Designing a minibinder against lumazine synthase

The surface our binder covers is a patch of helices, strands and connecting loops on 6,7-dimethyl-8-ribityllumazine synthase, a riboflavin biosynthesis enzyme from Gammaproteobacteria.

Here is the target: MNRVQKFSVGIIRTSWYEEKIEIIVNEITKHQNLKCEIIQVPGSLELAQAGKRLLQSKKSPLDALIFCGIVVRGQTSHYELVTTETFRSIGSLALEYPEVRMINNVFCVENKRQLENRIQKNTSNNVEALISSLVNS

And here is our 79-residue starting binder: MTKAEKLAREAYNKFKETYIERYPERLKEKLVHENLLMFLSQYVYSRAQNELGFSDEETEEALSVFAELMEEAYEALVQ

Predicted starting complex, target first:
């Protein structure tokens, strides 16, 4: 008999840097108290709209959306525009769906070396904060 | 002004431009405020730790200052 309370979570992930993104997603899905549905999109600009479509398609409400991505300056045309619009569009969902926790797990970095030791730790911290928020609500 | 306070105020100014100026009535709702505080605090944390190389103490200062600014804004909106 499973005694773990399960929260319904949508993971909206990008496609670039697949090896790193898989580390990020596995850090989330390893938690037994999360029931995860994963949606993949091409890039960070598509994250918010895919999250919205998932919310609108569900018969029962999701407890959270976790947006996962990697945007690297010098590897992304118009880095400032892409990162700013990604942030704005996800924040718009937080405004529109206040009952759903919106977790920004999009890593915007100056270079790929900044990712090496942080994506797993920071993802774990964000997931633990999310679970704490859900348990205490 | 510390670099932590500077980061917190920069993030808060983006919050004002993006949300207060455009959606002041929605920001009076407590659930909206709480969801945005959590969301934007993750931005502050990520900037501090991953881009700016802040210590844990500097990061906690930035988060604390940012939360205070957000609470003041909420109180001003709901009076």
């Amino acid at each position: 008999m499973n005694r773990v309370q399960k929260f319904s979570v949508g993971i909206i992930r990008t496609s670039w840097y697949e090896e790193k993104i898989e580390i990020i997603v596995n850090e989330i899905t390893k938690h037994q108290n999360l029931k995860c549905e994963i949606i993949q999109v091409p890039g960070s600009l598509e994250l918010a709209q895919a999250g919205k479509r998932l919310l609108q398609s569900k018969k029962s409400p999701l407890d959270a959306l976790i947006f996962c991505g990697i945007v690297v300056r010098g590897q992304t045309s118009h880095y400032e525009l892409v990162t700013t619009e990604t942030f704005r569009s996800i924040g718009s969902l937080a405004l529109e769906y206040p009952e759903v926790r919106m977790i920004n797990n999009v890593f915007c970095v100056e270079n790929k070396r900044q990712l090496e030791n942080r994506i797993q730790k920071n993802t774990s911290n964000n997931v633990e904060a999310l679970i704490s928020s859900l348990v205490n609500s | 002004m510390t670099k932590a306070e500077k980061l917190a105020r920069e993030a808060y100014n983006k919050f004002k431009e993006t949300y207060i100026e455009r959606y002041p009535e929605r920001l009076k709702e407590k659930l909206v405020h709480e969801n945005l505080l959590m969301f934007l605090s993750q931005y502050v944390y990520s900037r501090a730790q991953n881009e700016l190389g802040f210590s844990d103490e500097e990061t906690e200062e930035a988060l604390s200052v940012f939360a205070e600014l957000m609470e003041e804004a909420y109180e001003a909106l709901v009076q």

Every structure and outcome here is a computed prediction, with no assay behind it. Each design modifies the best so far, which we call the baseline. Replacements are always in the binder, and the residues they contact are the target's.

1. We begin with alanine in place of Val32, tyrosine in place of Asn35 and glutamine in place of Asn50. The predicted effect on binding is strongly negative, and no reliable complex emerges. In the baseline, Asn35 hydrogen-bonds to the target backbone at Ala94, Tyr97, Val100 and Met102. A bulky tyrosine plausibly cannot reproduce that network, though the other replacements may share the blame.

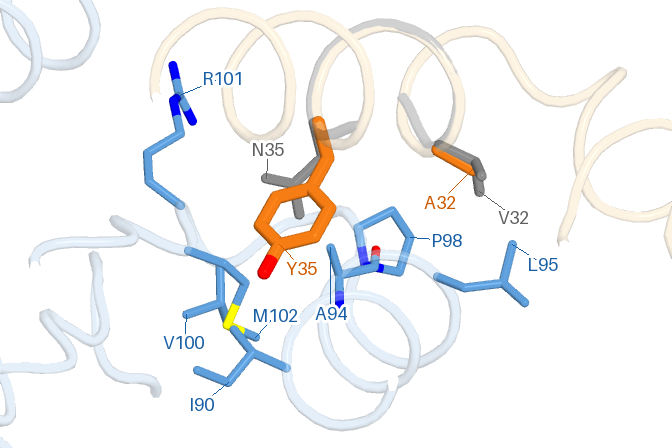
Tyr35 and Ala32 laid onto the earlier pose near target Ala94, Pro98 and Val100, with old side chains gray, new ones orange and target residues blue. Dashes in these pictures mark polar contacts in a single prediction; the text goes by what most predictions agree on, which may be fewer bonds.

2. Carrying glutamine in place of Phe39 and isoleucine in place of Tyr43, the binder is predicted to bind more strongly. Gln39 keeps the old ring's packing against Ile90 and Met102 and adds a hydrogen bond to the Gly91 backbone. Ile43 still meets Phe87 and also reaches Asn104. Slimmer side chains may let the helix settle better. This pair becomes our baseline.

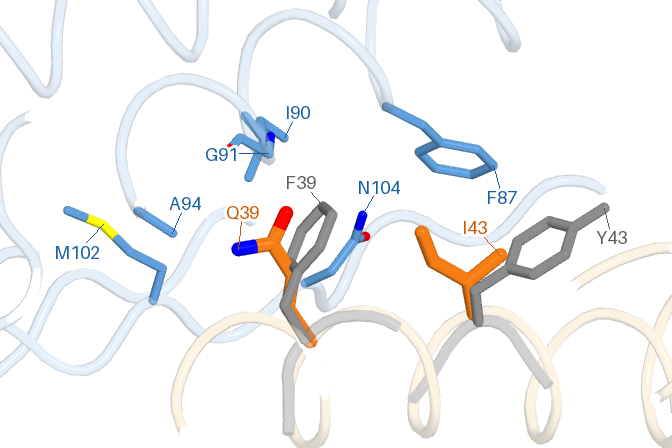
Gln39 and Ile43 beside target Phe87, Ile90, Gly91 and Asn104.

3. With phenylalanine in place of Leu31 and leucine in place of Ile43, the design behaves in the model as a badly compromised binder. Leu31 rests on Pro98 and Glu99, and Ile43 on Phe87 and Asn104. Both replacements stay hydrophobic, so shape may matter, but we have no trustworthy pose to inspect.

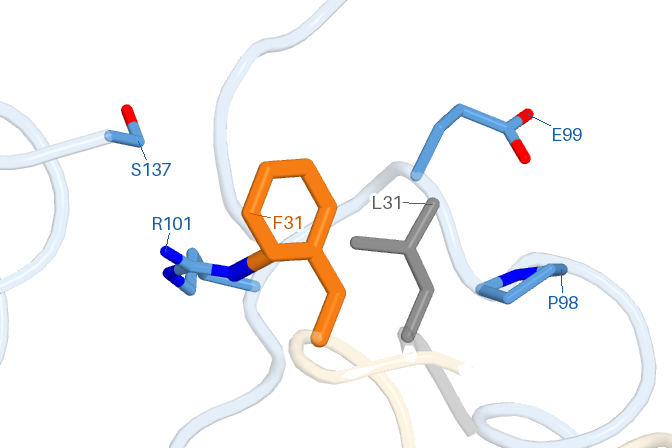
Phe31 near target Pro98, Glu99 and Arg101.

4. Phenylalanine in place of Val32, with alanine in place of Gln39, appears to weaken predicted binding severely, leaving the placement uncertain. Alanine cannot supply the glutamine's hydrogen bond to Gly91, and a ring may crowd Pro98 where valine fits.

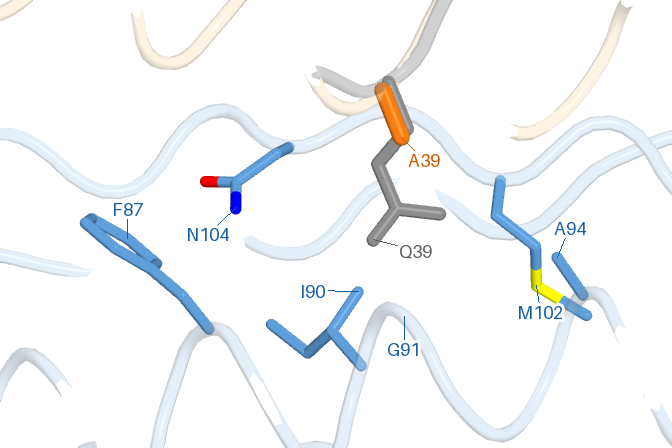
Ala39 laid onto the earlier pose near target Ile90, Gly91 and Met102.

5. Asparagine in place of Met38 and glutamine in place of Asn50 are predicted to leave a far poorer binder, without a settled pose. The first removes a hydrophobic partner for Ile103, and the second lengthens an amide that bonds to Asn122. Gln50 has now featured in two heavy losses, but never alone.

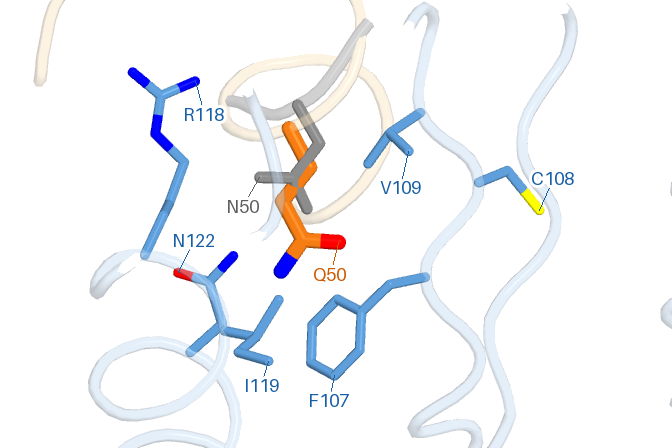
Gln50 laid onto the earlier pose near target Phe107, Arg118 and Asn122.

6. Take glycine in place of Leu31 and leucine in place of Ile43: the computed consequence is a large loss. Gly31 only grazes Pro98, and Leu43 keeps Phe87 but loses Asn104. Binder Glu34 gains a salt bridge to Arg101, which apparently cannot make up for the lost packing.

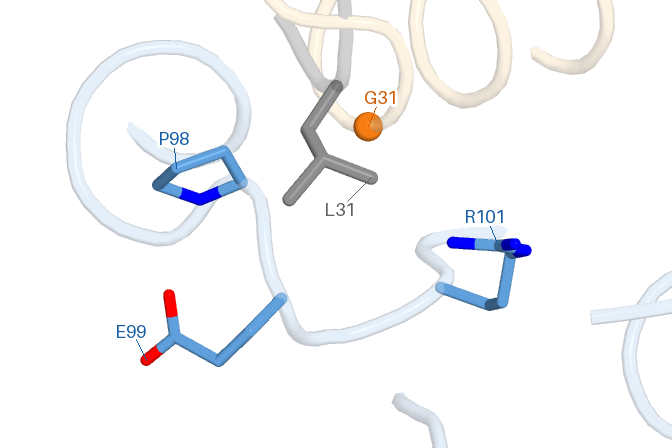
Gly31 beside target Pro98 and Glu99.

7. The predicted effect of arginine in place of Glu34 and lysine in place of Arg47 is sharply negative. Neither original residue has much steady contact. Arg34 now hydrogen-bonds to Asn122 and Asn126, but the binder sits in a different pose, and Lys47 holds no steady contact. The added positive charge may favor another placement, so new bonds need not mean progress.

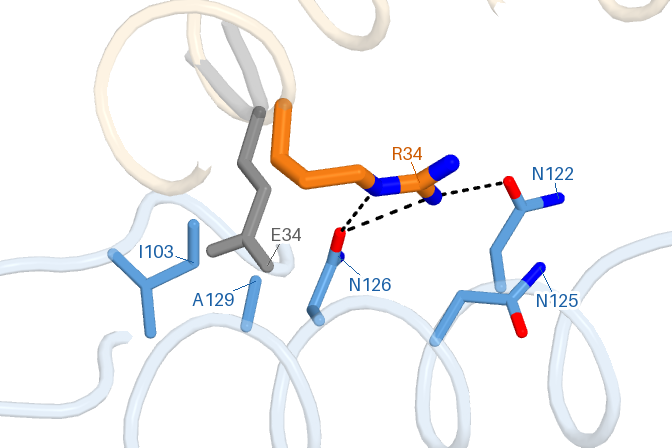
Arg34 near target Asn122 and Asn126, with the old binder laid onto the new pose.

8. With valine in place of Tyr23 and asparagine in place of Arg26, the binder is expected to be much weaker, and its position is unresolved. Both original residues pack against Leu95, and Arg26 also bonds to its backbone. Shorter side chains likely fall short of it.

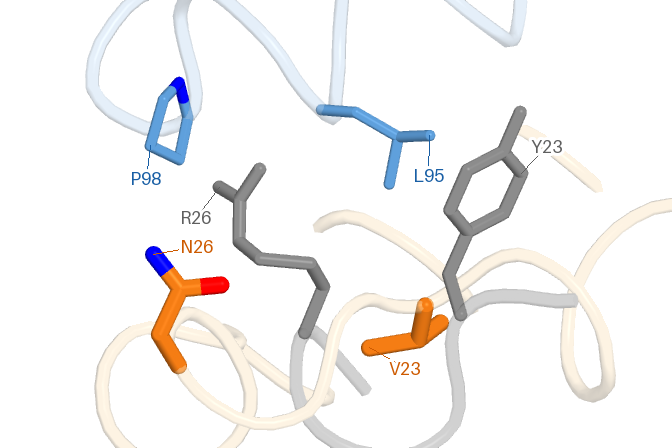
Val23 and Asn26 laid onto the earlier pose near target Leu95 and Pro98.

9. The design with threonine in place of Val32, leucine in place of Ser46 and asparagine in place of Glu51 is modelled as an improved binder. Position 32 shifts from Pro98 to Leu95. Leu46 packs against Phe107, which serine scarcely reaches. Asn51 gives up a bond to target Tyr79, but turns a like-charge encounter with Glu110 into a hydrogen bond. Added packing and relieved repulsion could both help, and we carry all three forward.

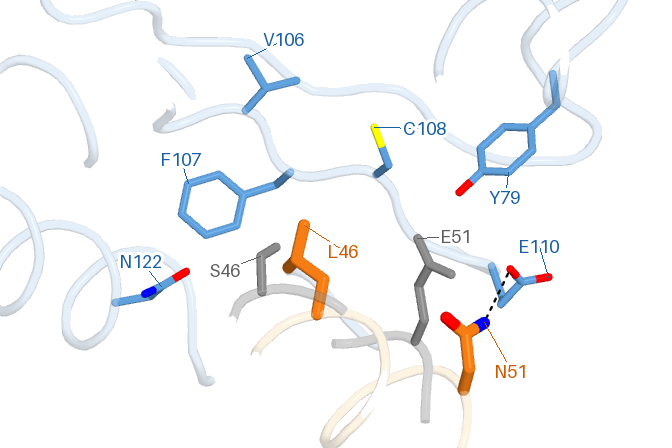
Leu46 and Asn51 near target Phe107 and Glu110.

10. Glutamate in place of Leu31, aspartate in place of Leu46 and leucine in place of Asn51 appear to compromise predicted binding heavily, and no convincing complex forms. Acids replace the leucines that pack against the Pro98 loop and Phe107, while Leu51 has no polar side chain to offer Glu110.

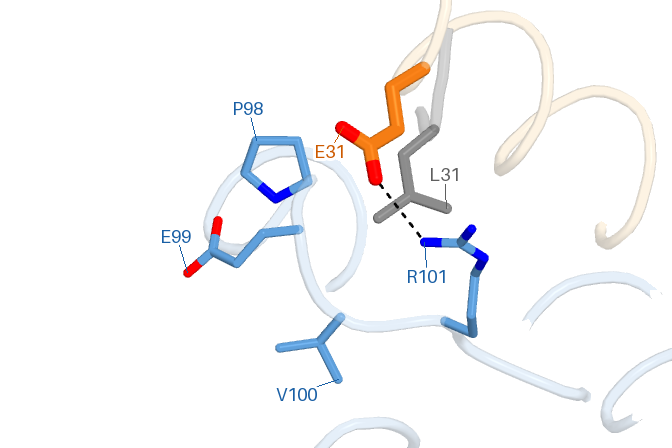
Glu31 beside target Pro98, Glu99 and Arg101.

11. Aspartate in place of Glu34, glutamate in place of Gln39 and threonine in place of Ile43 are expected to leave a far poorer binder, with no dependable pose. Gln39 bonds to the backbone of Gly91 and Met102. Glutamate has nearly its shape but cannot donate those bonds, a plausible cost. Threonine also offers Phe87 less hydrophobic surface.

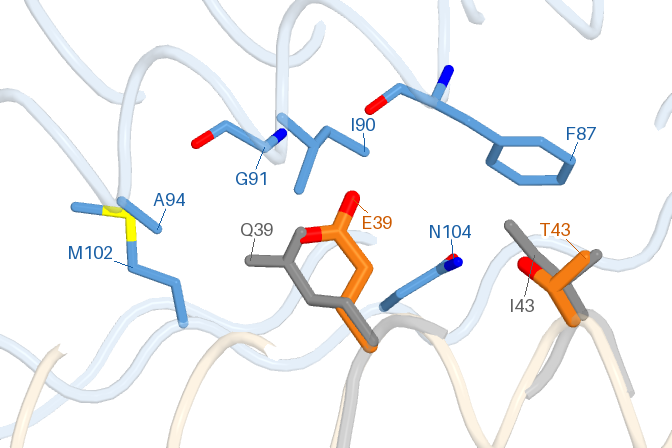
Glu39 and Thr43 laid onto the earlier pose near target Phe87, Gly91 and Met102.

12. For phenylalanine in place of Gln39, serine in place of Gln42 and aspartate in place of Leu46, the predicted consequence is a loss. Phe39 packs broadly but forfeits the glutamine's hydrogen bonds. Ser42 bonds to the Asn104 backbone, where Gln42 bonds to Val106, Asn122 and Asn126. Asp46 still touches Phe107, though a charge probably suits that ring poorly.

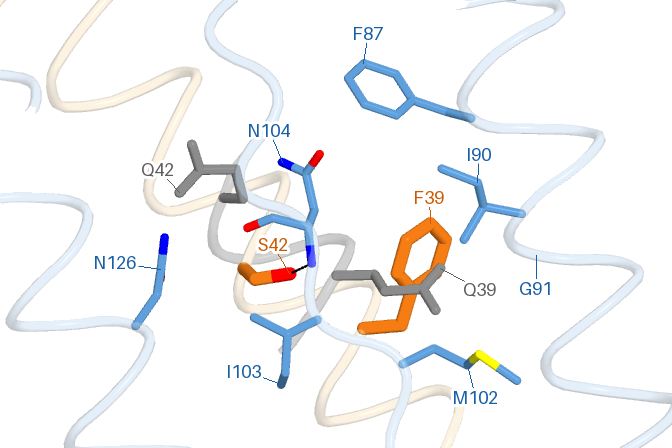
Phe39 and Ser42 near target Phe87, Ile90 and Asn104.

13. The computed effect of phenylalanine in place of Tyr19 and serine in place of Gln42 is positive. Phe19 keeps Gly91 and trades Leu95 for Phe87, while binder Thr18 gains Arg88. Ser42 again swaps several hydrogen bonds for one to the Asn104 backbone, so the previous loss more likely comes from Phe39 or Asp46. Both replacements join the baseline.

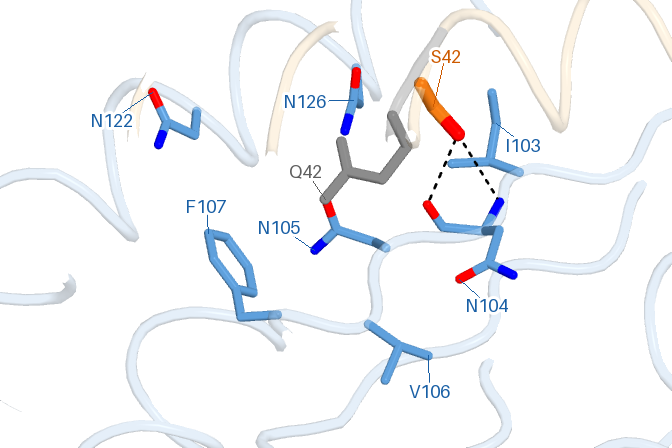
Ser42 near target Asn104, Val106 and Asn122.

14. Carrying arginine in place of Lys14, valine in place of Tyr45 and phenylalanine in place of Leu46, the binder is predicted to be weaker. Arg14 loses hold of Phe87. Val45 merely brushes Asn122, whereas tyrosine bonds to it and also packs against Asn125. Phe46 keeps Phe107 and trades Asn105 for Val109, seemingly too little compensation.

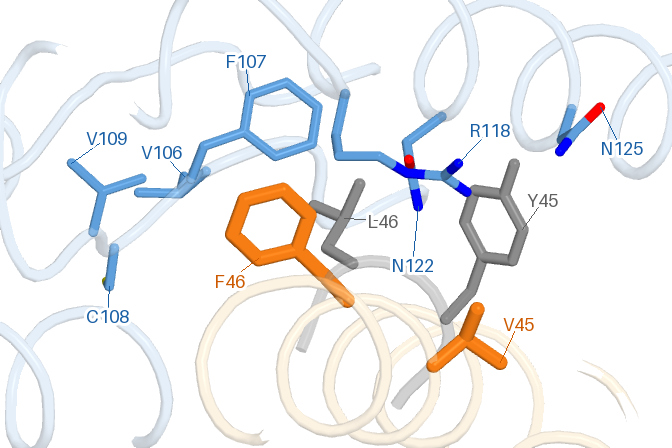
Phe46 and Val45 near target Phe107, Val109 and Asn122.

15. With tyrosine in place of Leu36 and isoleucine in place of Asn50, the model gives a severely compromised binder. Tyr36 adds a bond to the Gly91 backbone, and Ile50 packs more widely but loses the hydrogen bond to Asn122. Binder Asn35 and Gln39 shed some packing, hinting at crowding, though the contacts hardly explain so large a drop.

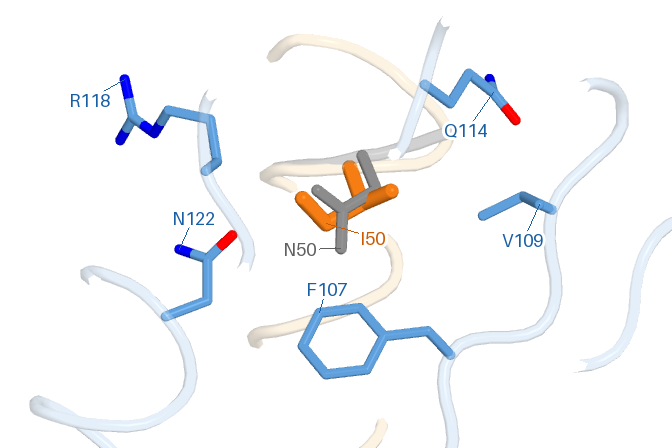
Ile50 among target Phe107, Gln114, Arg118 and Asn122.

16. Glutamine in place of Phe19, methionine in place of Leu31 and asparagine in place of Leu36 appear to damage predicted binding greatly, and no firm pose results. Polar amides replace the hydrophobic cover over Phe87, Gly91 and Ala94, and flexible methionine may fit the Pro98 loop less well.

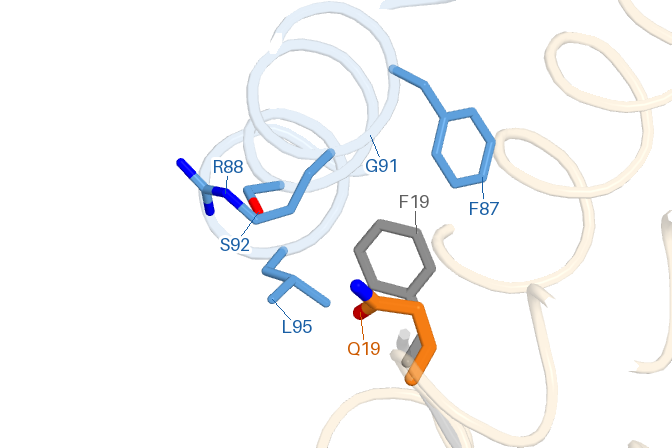
Gln19 laid onto the earlier pose near target Phe87 and Gly91.

Our best is design 13, with Phe19, Thr32, Gln39, Ser42, Ile43, Leu46 and Asn51. It is predicted to bind far better than the start, through a confidently modelled interface.

Its sequence is: MTKAEKLAREAYNKFKETFIERYPERLKEKLTHENLLMQLSSIVYLRAQNNLGFSDEETEEALSVFAELMEEAYEALVQ

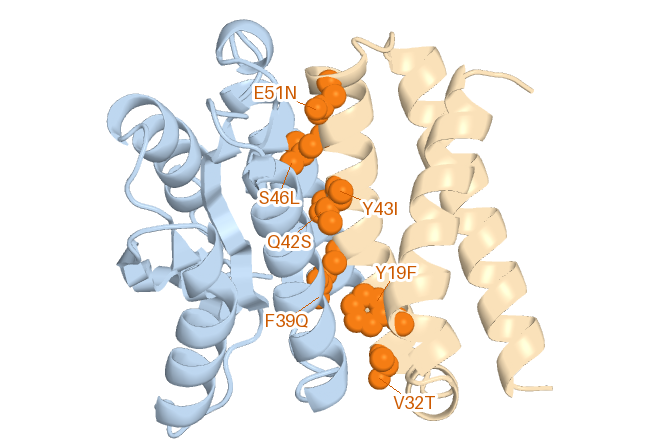
The final complex, with the target pale blue, the binder pale orange and side chains that differ from the start as orange spheres.

So what does this target want? Since replacements always come in groups, single positions remain inferences. The predictions favor hydrophobic cover along the target helix from Phe87 to Leu95, supplied by binder Phe19, Tyr23, Leu36, Leu40 and Ile43, with Arg26 reaching Leu95. They also favor Leu31 on Pro98, Met38 on Ile103 and Leu46 on Phe107.

Between these contacts, they favor neutral polar side chains that bond to exposed target backbone: Asn35 at the Pro98 loop, Gln39 at Gly91 and Ser42 at Asn104. Tyr45 and Asn50 bond to target Asn122, and position 51 seems best uncharged near Glu110.

The predictions argue against acids at binder positions 31, 39 and 46, extra bulk at 32, 35 and 36, and shortening the side chains that reach Leu95. Even conservative replacements, such as leucine at 43 or glutamine at 50, appear only in designs predicted to bind far worse.